# Reading a nanobody interface with an azoreductase

A tyrosine flanked by a cysteine and a glycine is the landmark of this site on an FMN-dependent NADH-azoreductase from unclassified Lentisphaerota. Our binder is a nanobody, numbered sequentially along its chain.

Target: MLNVLLLTGSPRPYGCSSSLAEVALEGMREAADIQVERVDAARLENKYRGCSSCYGCQPAKFRCMIHDATARLINRISDFQYIVLATPIYFFNISGQLKACTDRFMALCSYDDQGKVISPLQKIRLAAVVTSEGDAETSGLEVVELWLKWLSDFTGTAPIPILHKGNCCRDAGPAVREEELREKALAFGRSLIQ

Starting nanobody: QVQLVESGGGVVQPGRSLRLSCAASGSISIFNAMGWYRQAPGKQRELVASIGSSGSSTNYADSVKGRFTISRDNSKNTMYLQMNSLKPEDTAVYYCYAVRALEGRYYYSPVLVYWGQGTQVTVSS

This is the structural model for those sequences.
């Protein structure tokens, strides 16, 4: 049994990114027994709307010491073998809602004697499902890709695969019912299981 | 090598005040953050308060907000915790800490953590 966190950052709970991520989860279930916990970052309590820069996590090691629902999720992150991030592109980047939550990943980072980052994220496989109204070249996908690369490089995770769908409408129903898009998302999900 | 030394602990009655000090052997201006943890018998350490390098960015545990005040005096290389309206639940060993982000490569900023030895605060009638 593999524990999967679906962390969604859409202000609309049934938007394109969330719906496409559900299909990717179906693809993962084709390849392994998974248990999914769904967390909507837009509805997750975040007392400071991001990281407060208190550095309290550094003495504690791998614990955010702020008392809110976001910290409670962060502090049990090692319960998951996979994290799927699902977000629309808003104003050329991941949603602000998701960013406020993922800012807290700093609490999951520490340093060894040589200054190299140590993190429980190194034992977790991350993946991203990213949607945009525009196509890949005009949406800001390159910014999201760079953000994921730096997240991976800094924390020491494996490279983070991305499923992108451009030209999404607000109503995700027709887009995810397309046979070609659905198979692409299923295949993406199957590919995450190794 | 910067060292941190706590002082000001003791035994007091409920409702009284104490002021803890954390004196550094060198300049505290190098620290990105300083703060206080406490550990009560049989419990895990908890963050009590923290303060940023400018002195204006403060955070408090909900259990102490409104009663405790953290401050720093860079000219004396000392951080303080003013503890008012003390309750028996505040009984713990109090540890100061400091965090220094070292300059590094552009994508990378290692962090050093410093701890004091701890000072006992006991609130009992």
């Amino acid at each position: 049994m593999l524990n999967v966190l679906l962390l969604t950052g859409s202000p609309r709970p049934y938007g394109c990114s969330s719906s496409l991520a559900e299909v990717a989860l179906e693809g993962m279930r084709e390849a392994a027994d998974i248990q999914v916990e769904r967390v909507d970052a837009a509805r997750l309590e975040n007392k400071y709307r991001g990281c407060s820069s208190c550095y309290g996590c550094q003495p504690a090691k791998f614990r955010c010491m702020i008392h809110d629902a976001t910290a409670r999720l962060i502090n049990r992150i090692s319960d998951f073998q996979y994290i799927v991030l699902a977000t629309p592109i808003y104003f050329f980047n991941i949603s602000g809602q998701l960013k406020a939550c993922t800012d807290r990943f700093m609490a999951l980072c520490s340093y060894d004697d040589q200054g190299k980052v140590i993190s429980p994220l190194q034992k977790i496989r991350l993946a991203a499902v990213v949607t945009s109204e525009g196509d890949a070249e005009t949406s800001g996908l390159e910014v999201v890709e760079l953000w994921l690369k730096w997240l991976s490089d800094f924390t020491g995770t494996a490279p983070i695969p991305i499923l992108h769908k451009g030209n999404c409408c607000r109503d995700a129903g027709p887009a995810v019912r397309e046979e070609e898009l659905r198979e692409k998302a299923l295949a993406f999900g199957r590919s995450l299981i190794q | 090598q910067v060292q941190l030394v706590e002082s000001g602990g003791g035994v007091v009655q409920p409702g009284r005040s104490l002021r803890l000090s954390c004196a550094a052997s060198g300049s505290i201006s190098i620290f990105n953050a300083m703060g206080w943890y406490r550990q009560a018998p049989g419990k895990q350490r908890e963050l009590v308060a923290s303060i940023g390098s400018s002195g204006s960015s403060t955070n408090y545990a909900d259990s102490v907000k409104g009663r405790f005040t953290i401050s720093r005096d860079n000219s004396k290389n000392t951080m303080y915790l003013q503890m008012n309206s003390l309750k028996p639940e505040d009984t713990a060993v109090y540890y100061c800490y400091a965090v220094r982000a070292l300059e590094g490569r552009y994508y990378y900023s290692p962090v050093l953590v410093y701890w004091g030895q701890g000072t006992q605060v006991t609130v009992s009638s």

That tyrosine, target Y55, lies in a loop against binder N32, A33 and V99. Nearby, target P59 sits in a helix and meets binder Y37, Y97, V113 and W115.

Every structure and effect here is computed, not measured, and comes from comparing predicted interfaces. Each mutant is built on the best design so far, the incumbent, and judged against it.

## 1. Y107F

Does Y107F reduce binding? No, predicted binding holds. In CDR3, the tyrosine rests on target W150, while phenylalanine, lacking the hydroxyl, finds no lasting partner. That contact seems dispensable, and the starting design remains the incumbent.

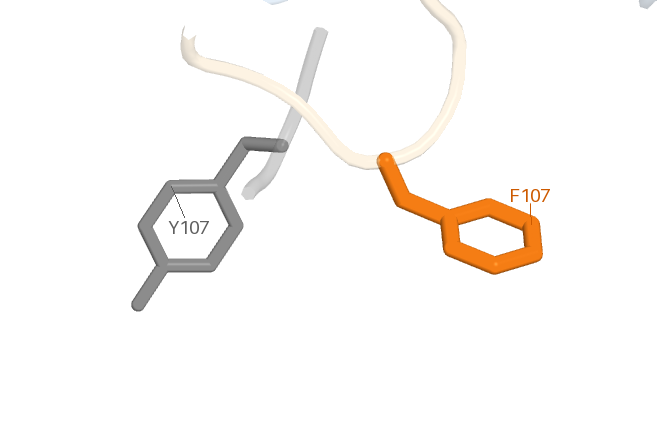
Y107F, with the old binder overlaid on the new pose and no target residue near enough to draw (close-ups show old side chains gray, new ones orange and target residues blue). Dashes in these pictures mark polar contacts in a single prediction; the text goes by what most predictions agree on, which may be fewer bonds.

## 2. V113Y

Does V113Y weaken or strengthen the association? Neither, in the model. Both side chains lie against target Q58 and P59, so the ring reaches no new partner from this CDR3 position. Neighbouring contacts shift, and valine stays.

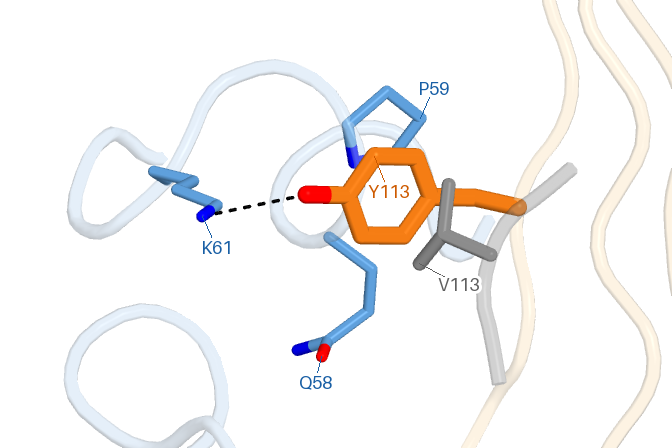
V113Y with target Q58, P59 and K61.

## 3. S50Y

Is S50Y harmful or helpful to the complex? It is predicted to be roughly neutral. The CDR2 serine only grazes target C54, whereas tyrosine settles against it, and binder Y37 gains target A60. The extra contact brings no evident benefit, so serine stays.

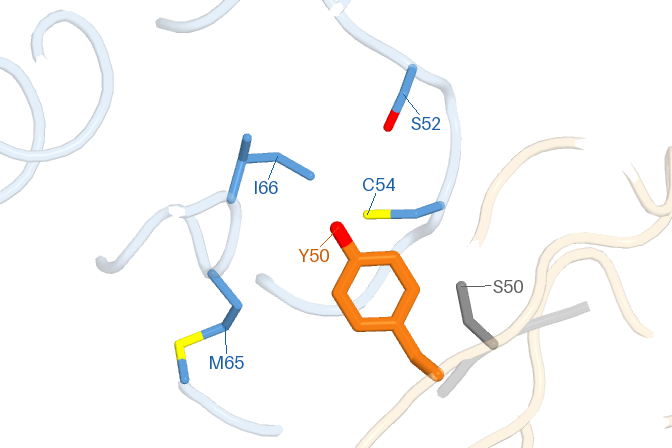
S50Y with target S52, C54, M65 and I66.

## 4. S109G

Does S109G make this a better binder? Yes, by prediction, and it becomes the incumbent. Serine's backbone hydrogen bond to target Y111, a strand residue, fades to a faint touch, and binder V111 loses that tyrosine too. But binder Y107 moves from target W150 to M106, binder Y106 gains target F154, and binder V99 gains target P59. Glycine's flexibility may let CDR3 settle more favorably.

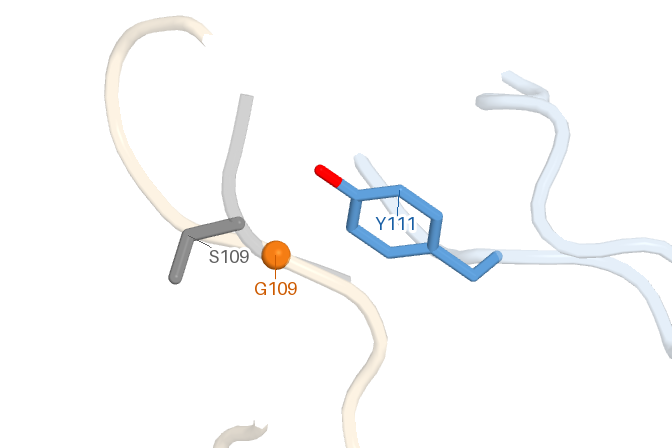
S109G with target Y111.

## 5. Y97R

Would Y97R improve the binder? Probably not; its prediction is far worse. The CDR3 tyrosine lies against target P59, and with arginine the model cannot place the binder reliably. A flexible, charged chain is plausibly a poor replacement for a ring against proline. Tyrosine stays.

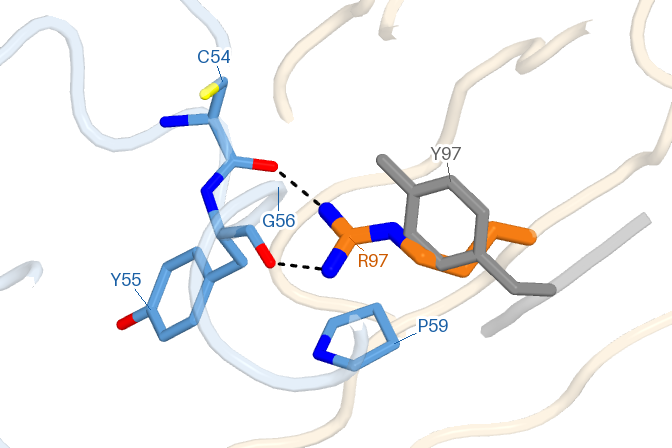
Y97R with target C54, Y55, G56 and P59.

## 6. S50A

Does S50A reduce binding? No, computed binding is about the same. Alanine firms up serine's marginal contact with target C54, and binder Y106 gains target D153. As with tyrosine, closer contact here is not enough, and the incumbent stands.

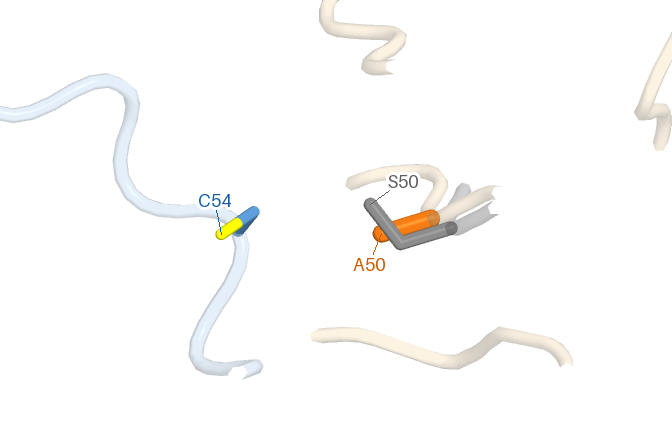
S50A with target C54.

## 7. Y107N

Does Y107N weaken or strengthen the association? The prediction shows neither. Asparagine gives up the ring's contacts with target M106 and F154. Meanwhile, target Y111 loses packing from binder Y108 but gains binder V111 and a backbone hydrogen bond from G109, which may compensate. Tyrosine stays.

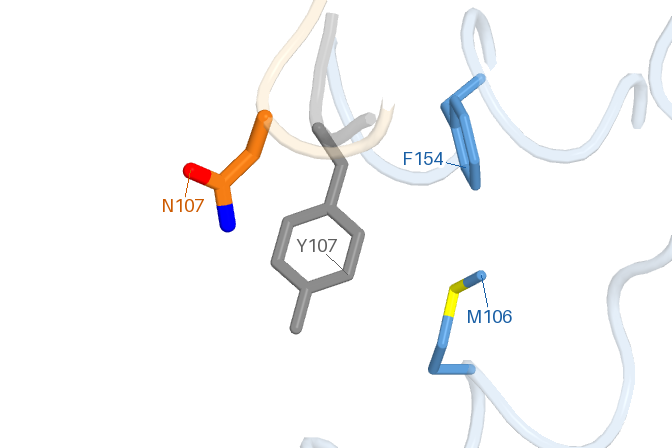
Y107N with target M106 and F154.

## 8. S57R

Is S57R harmful or helpful? Neither, as modelled. The CDR2 serine skims target S52, and arginine merely skims S52 and S53, forming no salt bridge. Binder Y106 picks up target D153, but the incumbent is unchanged.

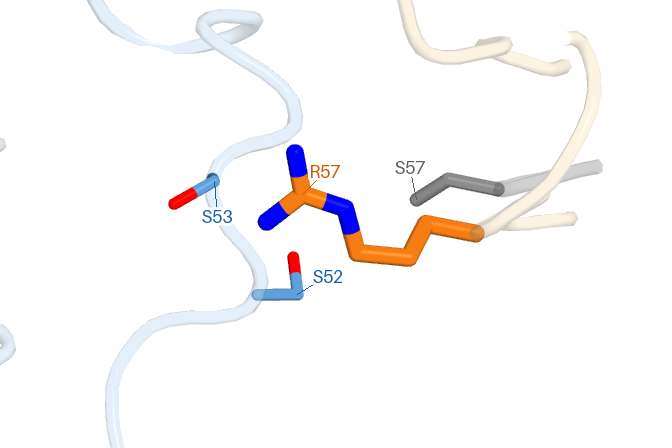
S57R with target S52 and S53.

## 9. V99N

Does V99N make a better binder? No, it is predicted to make a worse one. Valine in CDR3 nestles against target Y55 and P59; with asparagine, no dependable pose emerges. An amide between those rings would likely shed water without finding hydrogen-bond partners. Valine stays.

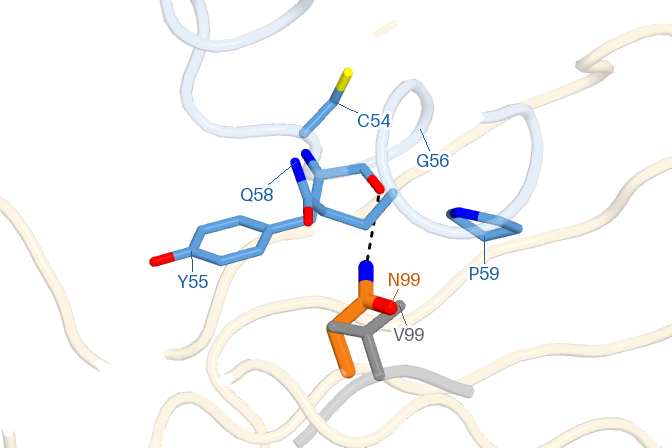
V99N with target C54, Y55, G56, Q58 and P59.

## 10. P110I

Would P110I improve the binder? Probably not; it looks worse in the model. Proline leans on target Y111, whereas isoleucine meets target G115 instead. Binder V111 gains that tyrosine, but binder Y108 loses its backbone hydrogen bond to it, and binder Y107 leaves target M106. Proline may hold CDR3 in shape, and it stays.

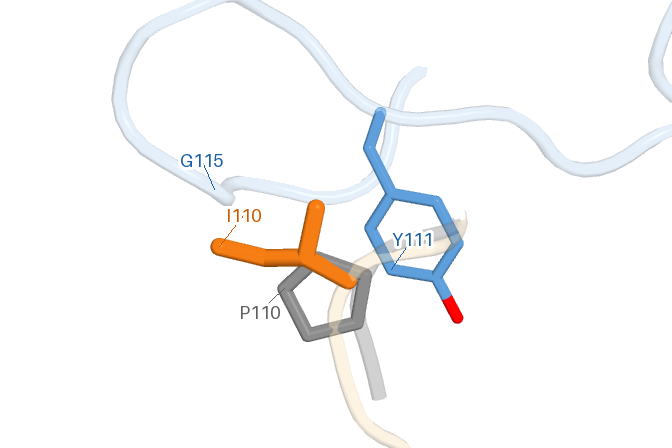
P110I with target Y111 and G115.

## 11. A33L

Does A33L reduce binding? Yes, predicted binding falls. The CDR1 alanine sits against target Y55, and leucine keeps that contact while adding C54. The contacts alone do not explain the loss, though crowding is possible. Alanine stays.

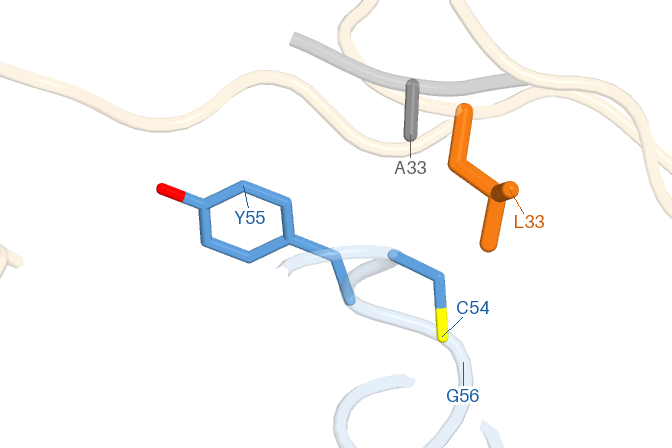
A33L with target C54, Y55 and G56.

## 12. A33W

Does A33W weaken or strengthen the association? It weakens it, in the model. Where alanine meets only target Y55, tryptophan covers S53, C54 and Y55 and hydrogen bonds to the S53 backbone. Both larger residues add contacts yet fare worse, suggesting that this loop fits best against something small. Alanine again stays.

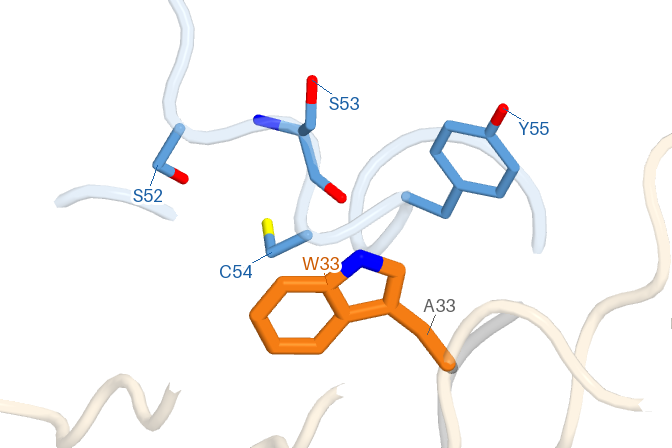
A33W with target S52, S53, C54 and Y55.

## 13. Y108S

Is Y108S harmful or helpful? Helpful, by prediction, and it joins S109G in the incumbent. The CDR3 tyrosine contacts target M106, Y111 and F154, with a backbone hydrogen bond to Y111; serine only brushes the last two. In exchange, binder G109 bonds to target Y111 through its backbone, binder P110 gains target G115, and binder Y106 gains target D153. Removing bulk may let these neighbours seat better.

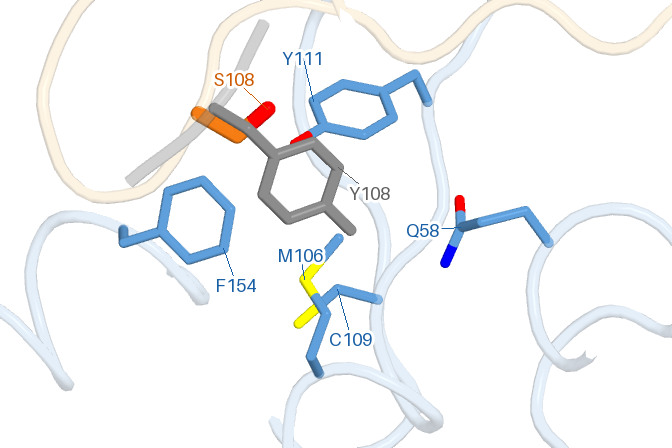
Y108S with target Q58, M106, C109, Y111 and F154.

## 14. Y97T/Y106K/S108I

Does Y97T/Y106K/S108I make a better binder? No, a worse one is predicted. Threonine keeps tyrosine's contact with target P59, and isoleucine sits more firmly on target F154 than serine does. Lysine loses the ring's hold on target W150, D153 and F154, while binder Y107 trades target M106 for D153. No single substitution can be blamed, and none is kept.

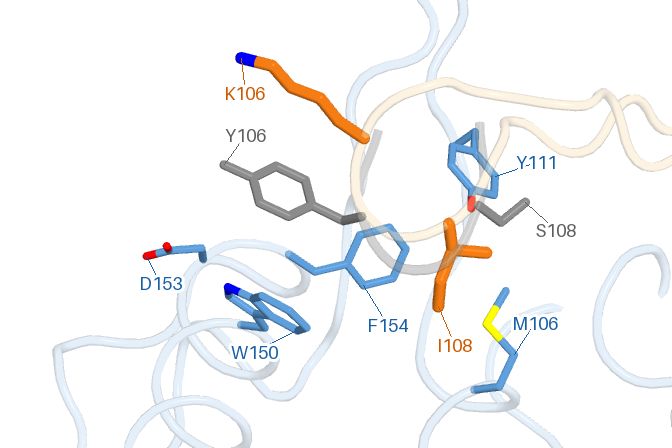
S108I and Y106K with target M106, Y111, W150, D153 and F154.

## 15. Y97W

Would Y97W improve the binder? Probably, yes: its prediction is better, and it enters the incumbent. Tyrosine contacts target P59, while tryptophan spans Y55, G56 and P59. Glycine has no side chain, which presumably lets the broad, flat indole lie close, a fit arginine cannot copy.

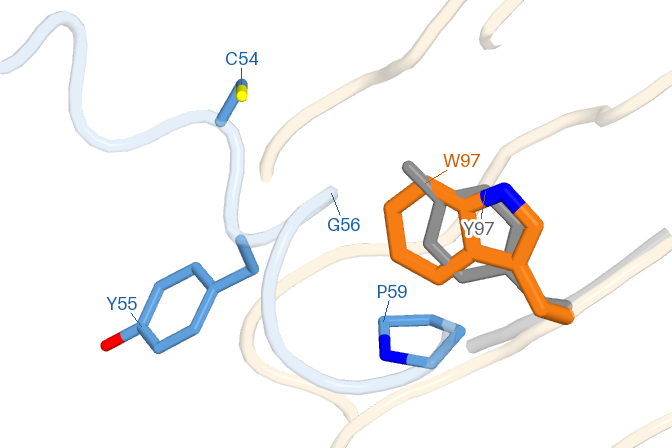
Y97W with target C54, Y55, G56 and P59.

## 16. S50P/T58V/N59H

Does S50P/T58V/N59H reduce binding? No, predicted binding increases, and all three CDR2 substitutions are kept. Proline presses on target C54, which serine grazes. Valine makes a backbone hydrogen bond to target Y48, where threonine has no stable contact. Histidine preserves asparagine's hydrogen bond and packing with Y48, and exchanges target C54 for I66.

Binder Y37 loses target A60, and hydrogen bonds from binder Y60 to target K47 and binder S108 to target Y111 disappear. CDR2 may fit more snugly overall, but the credit belongs to the group.

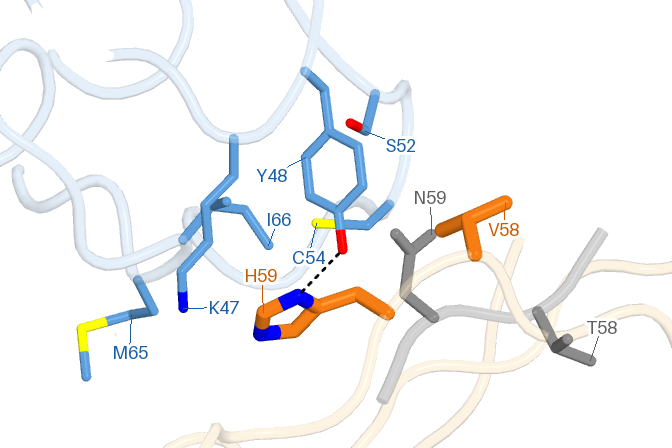
N59H and T58V with target K47, Y48, S52, C54, M65 and I66.

## What this target wants

The best design carries S50P/T58V/N59H/Y97W/Y108S/S109G. Its interface is confidently modelled, and it is predicted to be far better than the start.

Final nanobody: QVQLVESGGGVVQPGRSLRLSCAASGSISIFNAMGWYRQAPGKQRELVAPIGSSGSSVHYADSVKGRFTISRDNSKNTMYLQMNSLKPEDTAVYYCWAVRALEGRYYSGPVLVYWGQGTQVTVSS

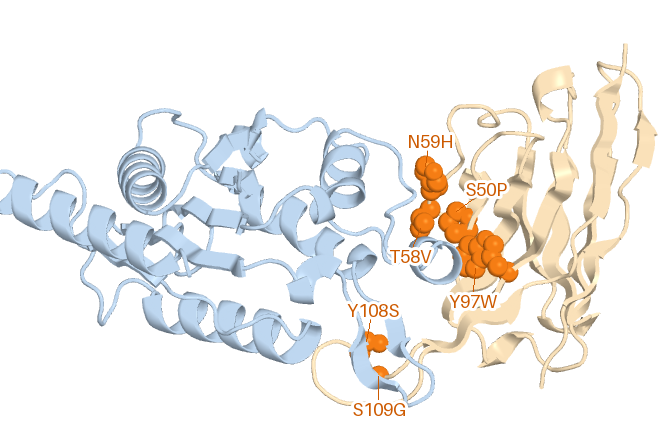
The final complex, with the target pale blue, the binder pale orange and side chains that differ from the start as orange spheres.

Around target Y55, G56 and P59, the predictions favor a broad aromatic at binder position 97, a compact nonpolar residue at 99 and a small one at 33. Framework Y37, L47 and W115 add contacts around target P59 and M65, and binder D62 forms a salt bridge with target K47, though none of these is varied.

Near target Y111, the predictions favor small residues at binder 108 and 109, followed by proline. Toward target Y48, C54 and I66, they favor binder P50, V58 and H59 as a set. Binder positions 57, 107 and 113 tolerate the replacements tried.

They argue against arginine at binder 97, asparagine at 99, bulk at 33 and isoleucine at 110. Extra contacts alone are a poor guide here, so ask how each side chain lets its neighbours fit.